Interviewer: Which surface of the target does this nanobody cover?

Designer: It covers a patch of bacterial dihydrofolate reductase where a loop bearing a tyrosine meets helices that present leucines and basic side chains.

Interviewer: The target sequence is: MKLILIAAVSKNGVIGKADALPWYIPEDLKHFKQMTTGKACLMGKRTFDSIMNRLKKPLPERESIVVSRQTDWQPPEGVKVFHSLEEALKYLEHHKEVMVIGGGQVYSQTIDKADKLILTEVHKEIDGDVLFPKFDKSLWNEVFREDHPEFSFVEYEKNEQ

The starting nanobody is: EVQLVESGGGLVQPGGSLRLSCAASGFTFDDYDMSWVRQAPGKGLEWVATIDRYEGFTYYVDSVKGRFTISRDNAKKSLYLQMNSLRAEDTAVYYCARVPKGLTRLPRPGDFDHRGQGTLVTVSS

Predicted starting complex, target first:
């Protein structure tokens, strides 16, 4: 299983603000769809709720895997819920690739296990309360970069060792 | 020629509902984010809602959140606005608008490159 974190991250590390994305970048939505379609997407309950609030359905053409400690929540049809990250990862162990799509806690719990980071580096400092985990870039190789005026698409792969 | 034709407006009592439609032609509908804007009598244009072209994520002005739902049907080249729990302050001409490519912030009323002729919604007792 290849574990891949995908996120849009501001200059000051923000990935979200209370129930909402703090920016509007249509090219990032295209990129997210291209990178995640056909794959299992691992997320926390708050990220799932944000998607449902904005889209009124789970992400189409993707397998939604939700981690929540809430035992009485009934997910929509086709959505799988696990009550710990460990249980979710055990279910996913035979998947070729798993996309971690948020939120901040799930990113923090998975980044040390991740094989690849797919980041959209937003070129602004943004006010927000959800942060992407700090990571030591010396442990990662930048293998792709596409710069745009307001953002960059960047891919990092874990160093050998 | 880009054309955007709104319909579905009318007179409705407070608390009522209406569904607006917009038929698009003359461009590749799927390639554009789409918005609704409105103009109350004697007021300037106000952005109401936007739906993105890729995932269908929706964005709303605070005054309509929880009451209005923007949607699109790319096969029918159509944009919709379901308006519930209507209030007198929702009285306005509603316009279907195309968002120009390249914006990296939510559109403001002056940003749209094409707008229809509008459909009147009157909310009155």
């Amino acid at each position: 299983m290849k574990l891949i974190l995908i996120a849009a991250v501001s200059k000051n590390g923000v990935i979200g603000k209370a129930d909402a994305l703090p920016w509007y970048i249509p090219e990032d939505l295209k990129h997210f769809k291209q990178m995640t379609t056909g794959k299992a997407c691992l997320m926390g309950k708050r990220t799932f709720d944000s998607i449902m609030n904005r889209l009124k359905k789970p992400l189409p053409e993707r397998e939604s895997i939700v981690v929540s400690r809430q035992t009485d929540w009934q997910p929509p049809e086709g959505v799988k819920v696990f009550h710990s990250l460990e249980e979710a990862l055990k279910y996913l162990e035979h998947h070729k690739e798993v996309m971690v799509i948020g939120g901040g806690q799930v990113y923090s719990q998975t980044i040390d296990k991740a094989d690849k980071l797919i980041l959209t580096e937003v070129h602004k400092e943004i006010d927000g309360d959800v942060l992407f985990p700090k990571f030591d870039k010396s442990l990662w190789n930048e293998v792709f970069r596409e710069d745009h005026p307001e953002f960059s698409f960047v891919e990092y792969e874990k160093n050998e060792q | 020629e880009v054309q955007l034709v709104e319909s579905g407006g009318g007179l409705v009592q407070p608390g009522g509902s209406l569904r607006l439609s917009c038929a698009a032609s003359g461009f590749t509908f799927d390639d554009y984010d789409m918005s609704w804007v409105r103009q109350a009598p004697g007021k300037g244009l106000e952005w109401v809602a936007t739906i993105d072209r890729y995932e269908g994520f929706t964005y709303y002005v605070d005054s309509v959140k929880g009451r209005f739902t923007i949607s699109r049907d790319n096969a029918k080249k159509s944009l919709y606005l379901q308006m519930n729990s209507l209030r007198a302050e929702d009285t306005a001409v509603y316009y279907c608008a195309r968002v120009p490519k390249g914006l990296t912030r939510l559109p403001r009323p002056g940003d749209f490159d094409h707008r229809g002729q509008g459909t009147l919604v009157t909310v009155s007792s």

How should we read the results?

Designer: All structures and outcomes come from computation, not laboratory measurement. Numbering is sequential along each chain rather than by an antibody scheme.

Interviewer: What does D33F do in the binder's CDR1?

Designer: It scores far below the start. Asp33 hydrogen-bonds to target Tyr24, which phenylalanine cannot do. The variant's placement is uncertain, so that explanation is tentative.

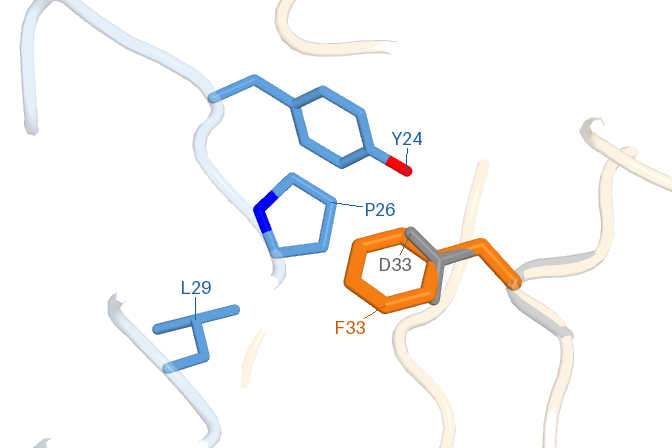
D33F overlaid on the earlier pose near target Tyr24, Pro26 and Leu29, with the old side chain gray, the new one orange and target residues blue. The close-ups each come from a single predicted structure, whose polar contacts are dashed; the text follows the consensus of the predictions, so the two can differ.

Interviewer: And T58R+T104N?

Designer: The pair is predicted to destabilize the complex. Binder Thr58 hydrogen-bonds with target Arg54, while Thr104 rests against target Glu150. The new contacts cannot be modelled reliably, and neither mutation can be blamed alone.

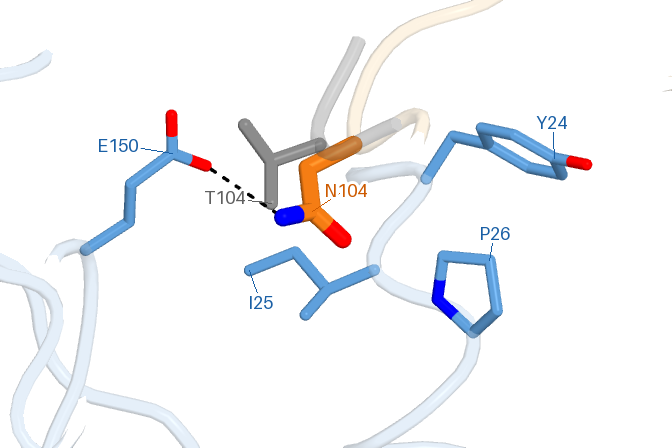
T104N beside target Tyr24, Ile25, Pro26 and Glu150.

Interviewer: What about T58P in CDR2?

Designer: The modelled interface improves, and this becomes the working design. Proline gives up some of threonine's hydrogen bonding but keeps a backbone bond to target Arg54 and packs against it. That packing, or a stiffer backbone, may outweigh the loss.

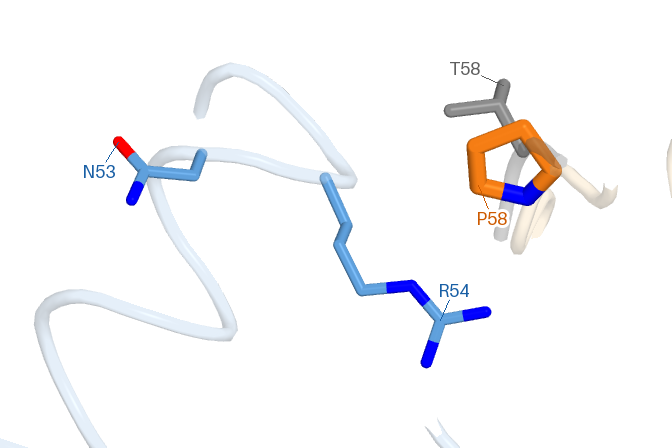
T58P with target Asn53 and Arg54.

Interviewer: How does T28L+F57Y fare?

Designer: It is expected to be a weaker binder than the working design. Position 28 makes no lasting contact either way. Binder Phe57 lies against target Leu29, Arg54 and Leu55, whereas tyrosine leaves Leu55 to touch target Leu21 and hydrogen-bond to its backbone. The hydroxyl may draw the ring from a better seat, though this round doesn't isolate it.

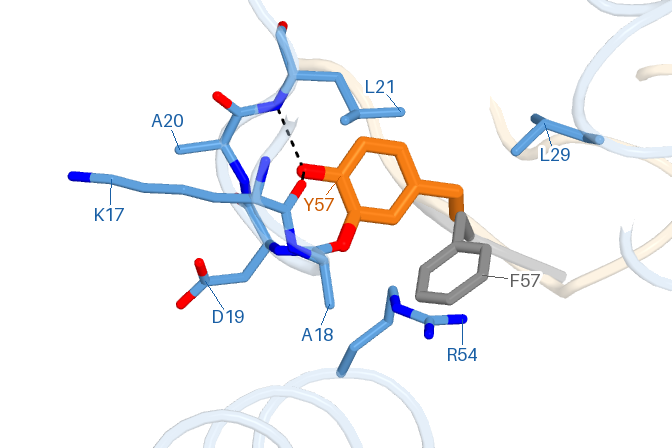
F57Y among target residues including Leu21, Leu29 and Arg54.

Interviewer: What happens with D33S?

Designer: It scores below the working design. Aspartate's hydrogen bond to target Tyr24 gives way to a glancing contact, and binder Phe57 loses target Leu29. In this setting, serine may not reach far enough.

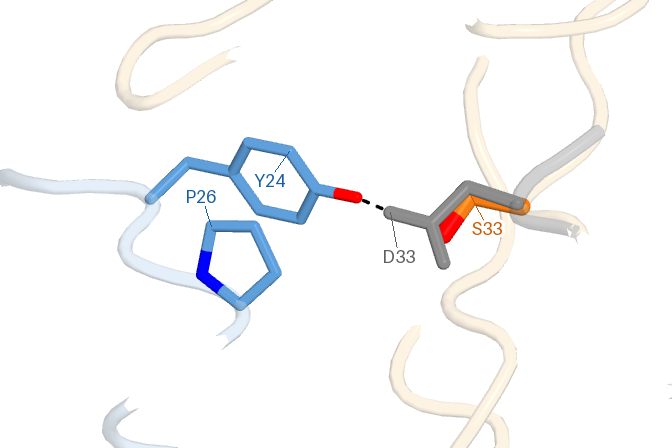
D33S near target Tyr24 and Pro26.

Interviewer: And R53P+R108K?

Designer: The pair is predicted to be advantageous, and both are carried forward. In CDR2, Arg53 only grazes target Pro26, and proline has no steady contact. Neither does either residue at CDR3 position 108. Binder Asp33 now packs against target Pro26, suggesting an indirect effect on loop shape that can't be assigned to either mutation.

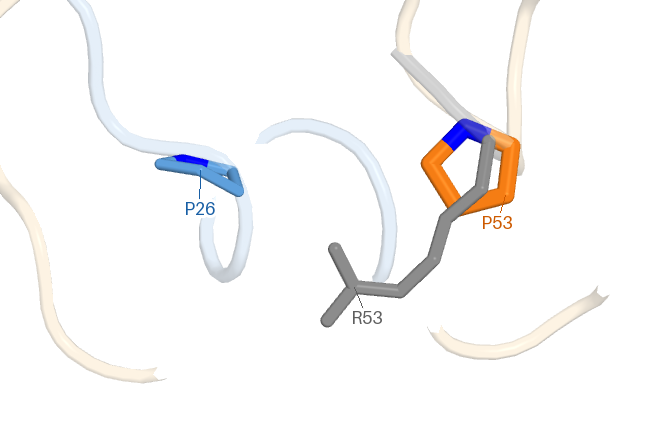
R53P beside target Pro26.

Interviewer: What does T104Y do in CDR3?

Designer: The modelled interface deteriorates. Threonine touches target Glu150, while tyrosine also reaches target Ile25 and Phe151 and hydrogen-bonds to target Glu27. However, binder Thr50 loses target Tyr24, so the larger ring may gain contacts at the expense of fit elsewhere.

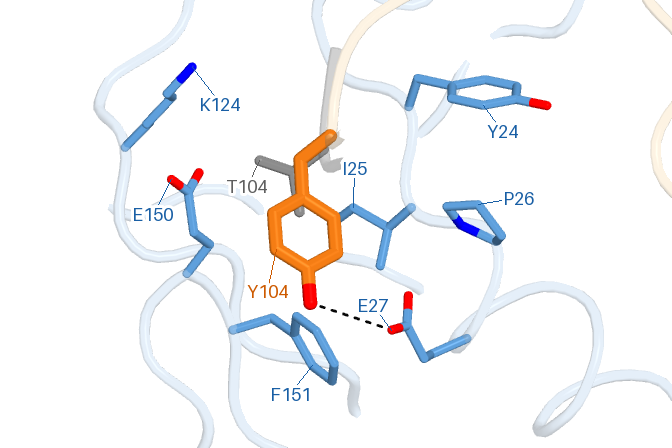
T104Y among target residues including Ile25, Glu27, Glu150 and Phe151.

Interviewer: How about D33F+G56I?

Designer: It is expected to be a much weaker binder. Phe33 trades the hydrogen bond for packing across target Tyr24, Pro26 and Leu29. Where binder Gly56 only brushes target Leu55, isoleucine meets target Leu29, Phe32, Lys33 and Leu59. Binder Thr50, Tyr54 and Phe57 all lose contacts, as though the added bulk displaces CDR2.

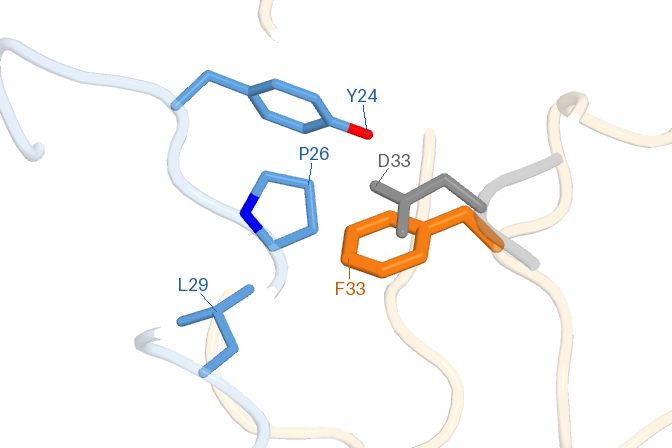
D33F with target Tyr24, Pro26 and Leu29.

Interviewer: And D33E+R105L?

Designer: This scores far below the working design. Glu33 still hydrogen-bonds to target Tyr24 but packs against it instead of target Pro26, and binder Thr50 loses that tyrosine. CDR3 position 105 only skims the target before and after. Glutamate may be too long, but the arginine's removal could also matter.

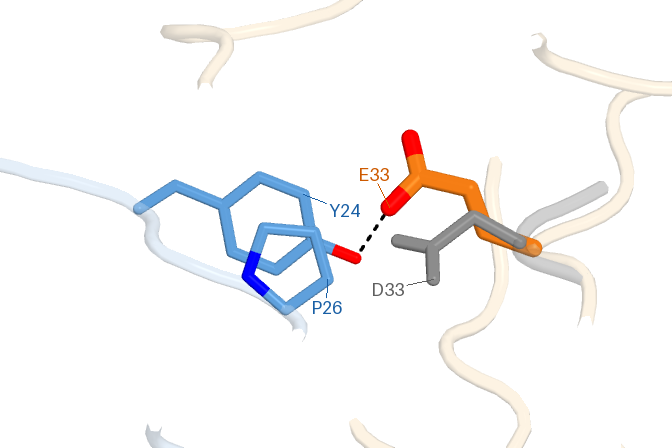
D33E next to target Tyr24 and Pro26.

Interviewer: What about R105E alone?

Designer: It is predicted to destabilize the complex. Both side chains merely brush target Tyr24, so contacts don't explain the result. The charge reversal might act at longer range.

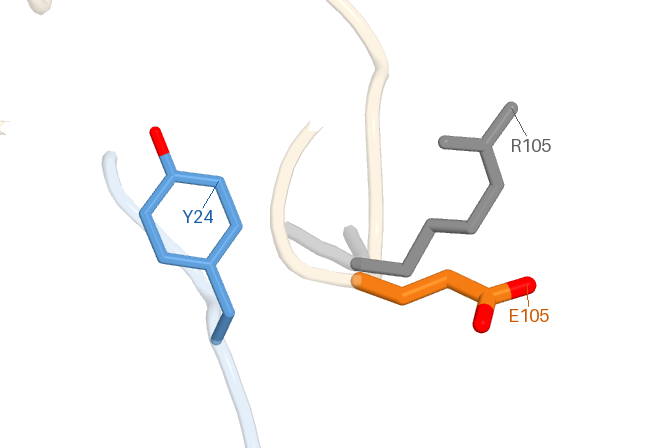
R105E near target Tyr24.

Interviewer: How does Y59L fare in CDR2?

Designer: It is predicted to be severely damaging. Leucine still lies against target Tyr24, and binder Pro107 even gains contact there. No lost contact accounts for the drop, but the target's ring may prefer a flat aromatic partner to a branched one.

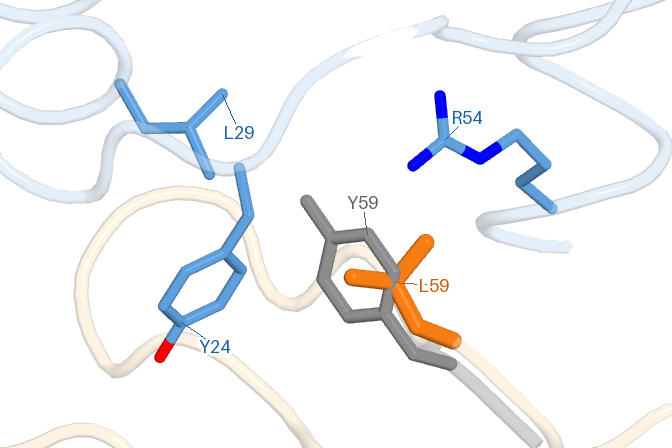
Y59L with target Tyr24, Leu29 and Arg54.

Interviewer: What does D33F do alone on this working design?

Designer: The modelled interface deteriorates. The ring packs across target Tyr24, Pro26 and Leu29, but Tyr24 loses both its hydrogen bond and its contact with binder Thr50. The drop is smaller than with D33F+G56I, suggesting that Ile56 adds its own cost there.

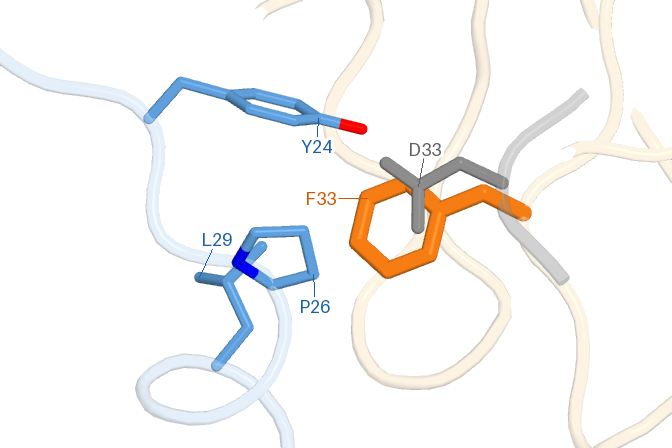
D33F beside target Tyr24, Pro26 and Leu29.

Interviewer: And D33S on this background?

Designer: It is expected to be a stronger binder and becomes the working design. Serine lets go of target Pro26 but this time keeps the hydrogen bond to target Tyr24. Binder Tyr54 picks up that proline, and Thr104 gains target Ile25. Only R53P+R108K separates this from the earlier serine variant, so that pair may position the loops to suit a shorter side chain.

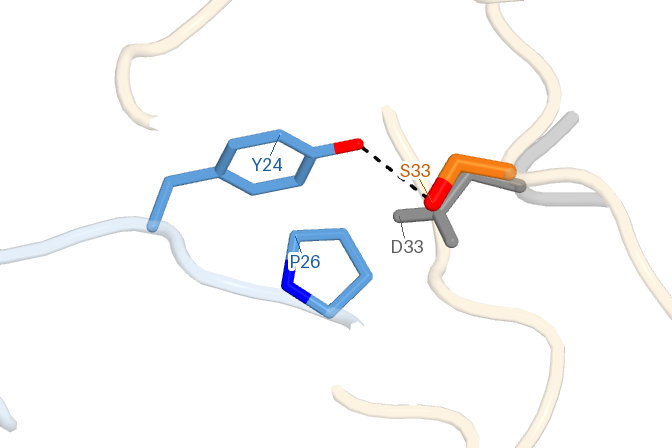
D33S with target Tyr24 and Pro26.

Interviewer: What about T28L by itself?

Designer: It scores about level with the working design and isn't kept. Neither residue at this CDR1 position engages the target, which points toward F57Y as the likelier burden in their earlier pairing.

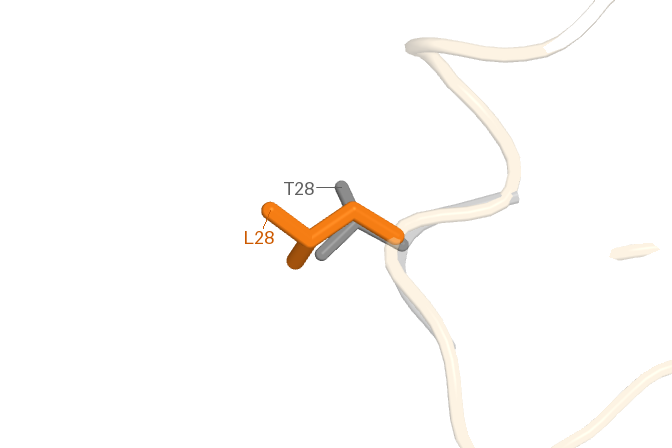
T28L, with no target residue close enough to draw.

Interviewer: And K101P in CDR3?

Designer: It is predicted to be tolerated, with no real gain, so lysine stays. Neither side chain holds a steady contact with the target.

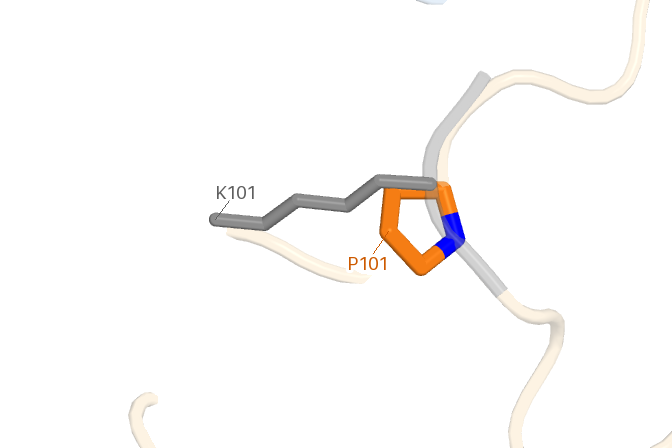
K101P, with no target residue within drawing range.

Interviewer: What does F57Q do?

Designer: It is predicted to be damaging. Glutamine keeps target Leu29 and reaches target Leu21 but leaves target Arg54 and Leu55, while binder Pro58 loses its backbone hydrogen bond. A flexible polar side chain probably fills this largely hydrophobic site less well.

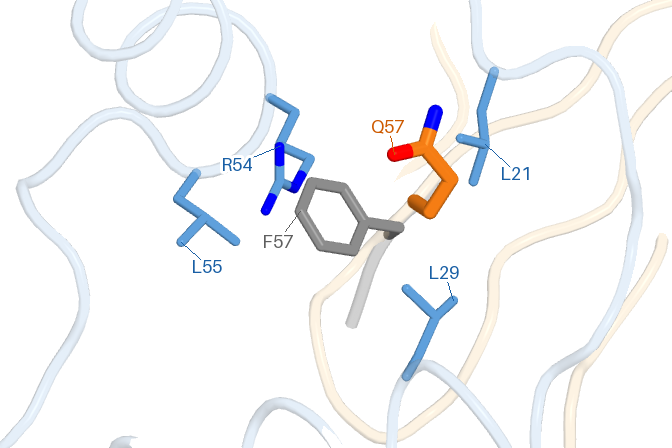
F57Q among target Leu21, Leu29, Arg54 and Leu55.

Interviewer: Which design comes out best overall?

Designer: The one carrying D33S+R53P+T58P+R108K. It scores far above the start, and its interface is predicted with confidence.

Its sequence is: EVQLVESGGGLVQPGGSLRLSCAASGFTFDDYSMSWVRQAPGKGLEWVATIDPYEGFPYYVDSVKGRFTISRDNAKKSLYLQMNSLRAEDTAVYYCARVPKGLTRLPKPGDFDHRGQGTLVTVSS

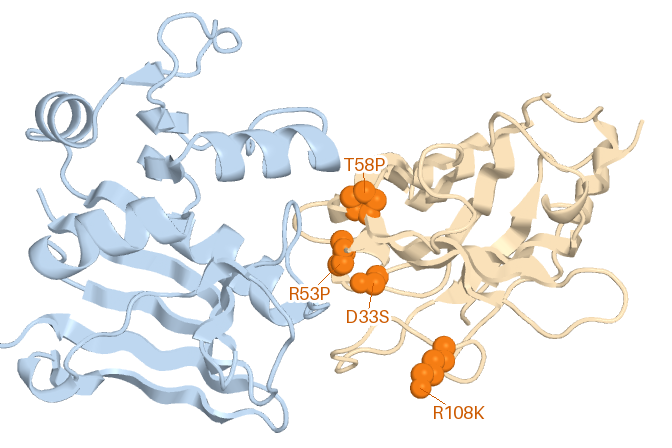
The final complex, with the target pale blue, the binder pale orange and the side chains that differ from the start as orange spheres.

Interviewer: So what does this target want from a binder?

Designer: The predictions favor surrounding target Tyr24 with binder Thr50, Leu106, an aromatic Tyr59 and a small hydrogen-bonding residue at 33. Serine is preferred there only with R53P+R108K present.

Along the target's helices, they favor Phe57 against target Leu29, Arg54 and Leu55, with Pro58 alongside. Binder Asp52 and Tyr54 add packing, and Glu55 forms a salt bridge with target Arg62, though these three are never varied. In CDR3, compact Thr104 suits target Ile25, Glu150 and Phe151.

The predictions argue against bulk at binder positions 33, 56 and 104, polar replacements at 57, leucine at 59 and a negative charge at 105. Extra contacts tend not to help when they disturb the fit around target Tyr24.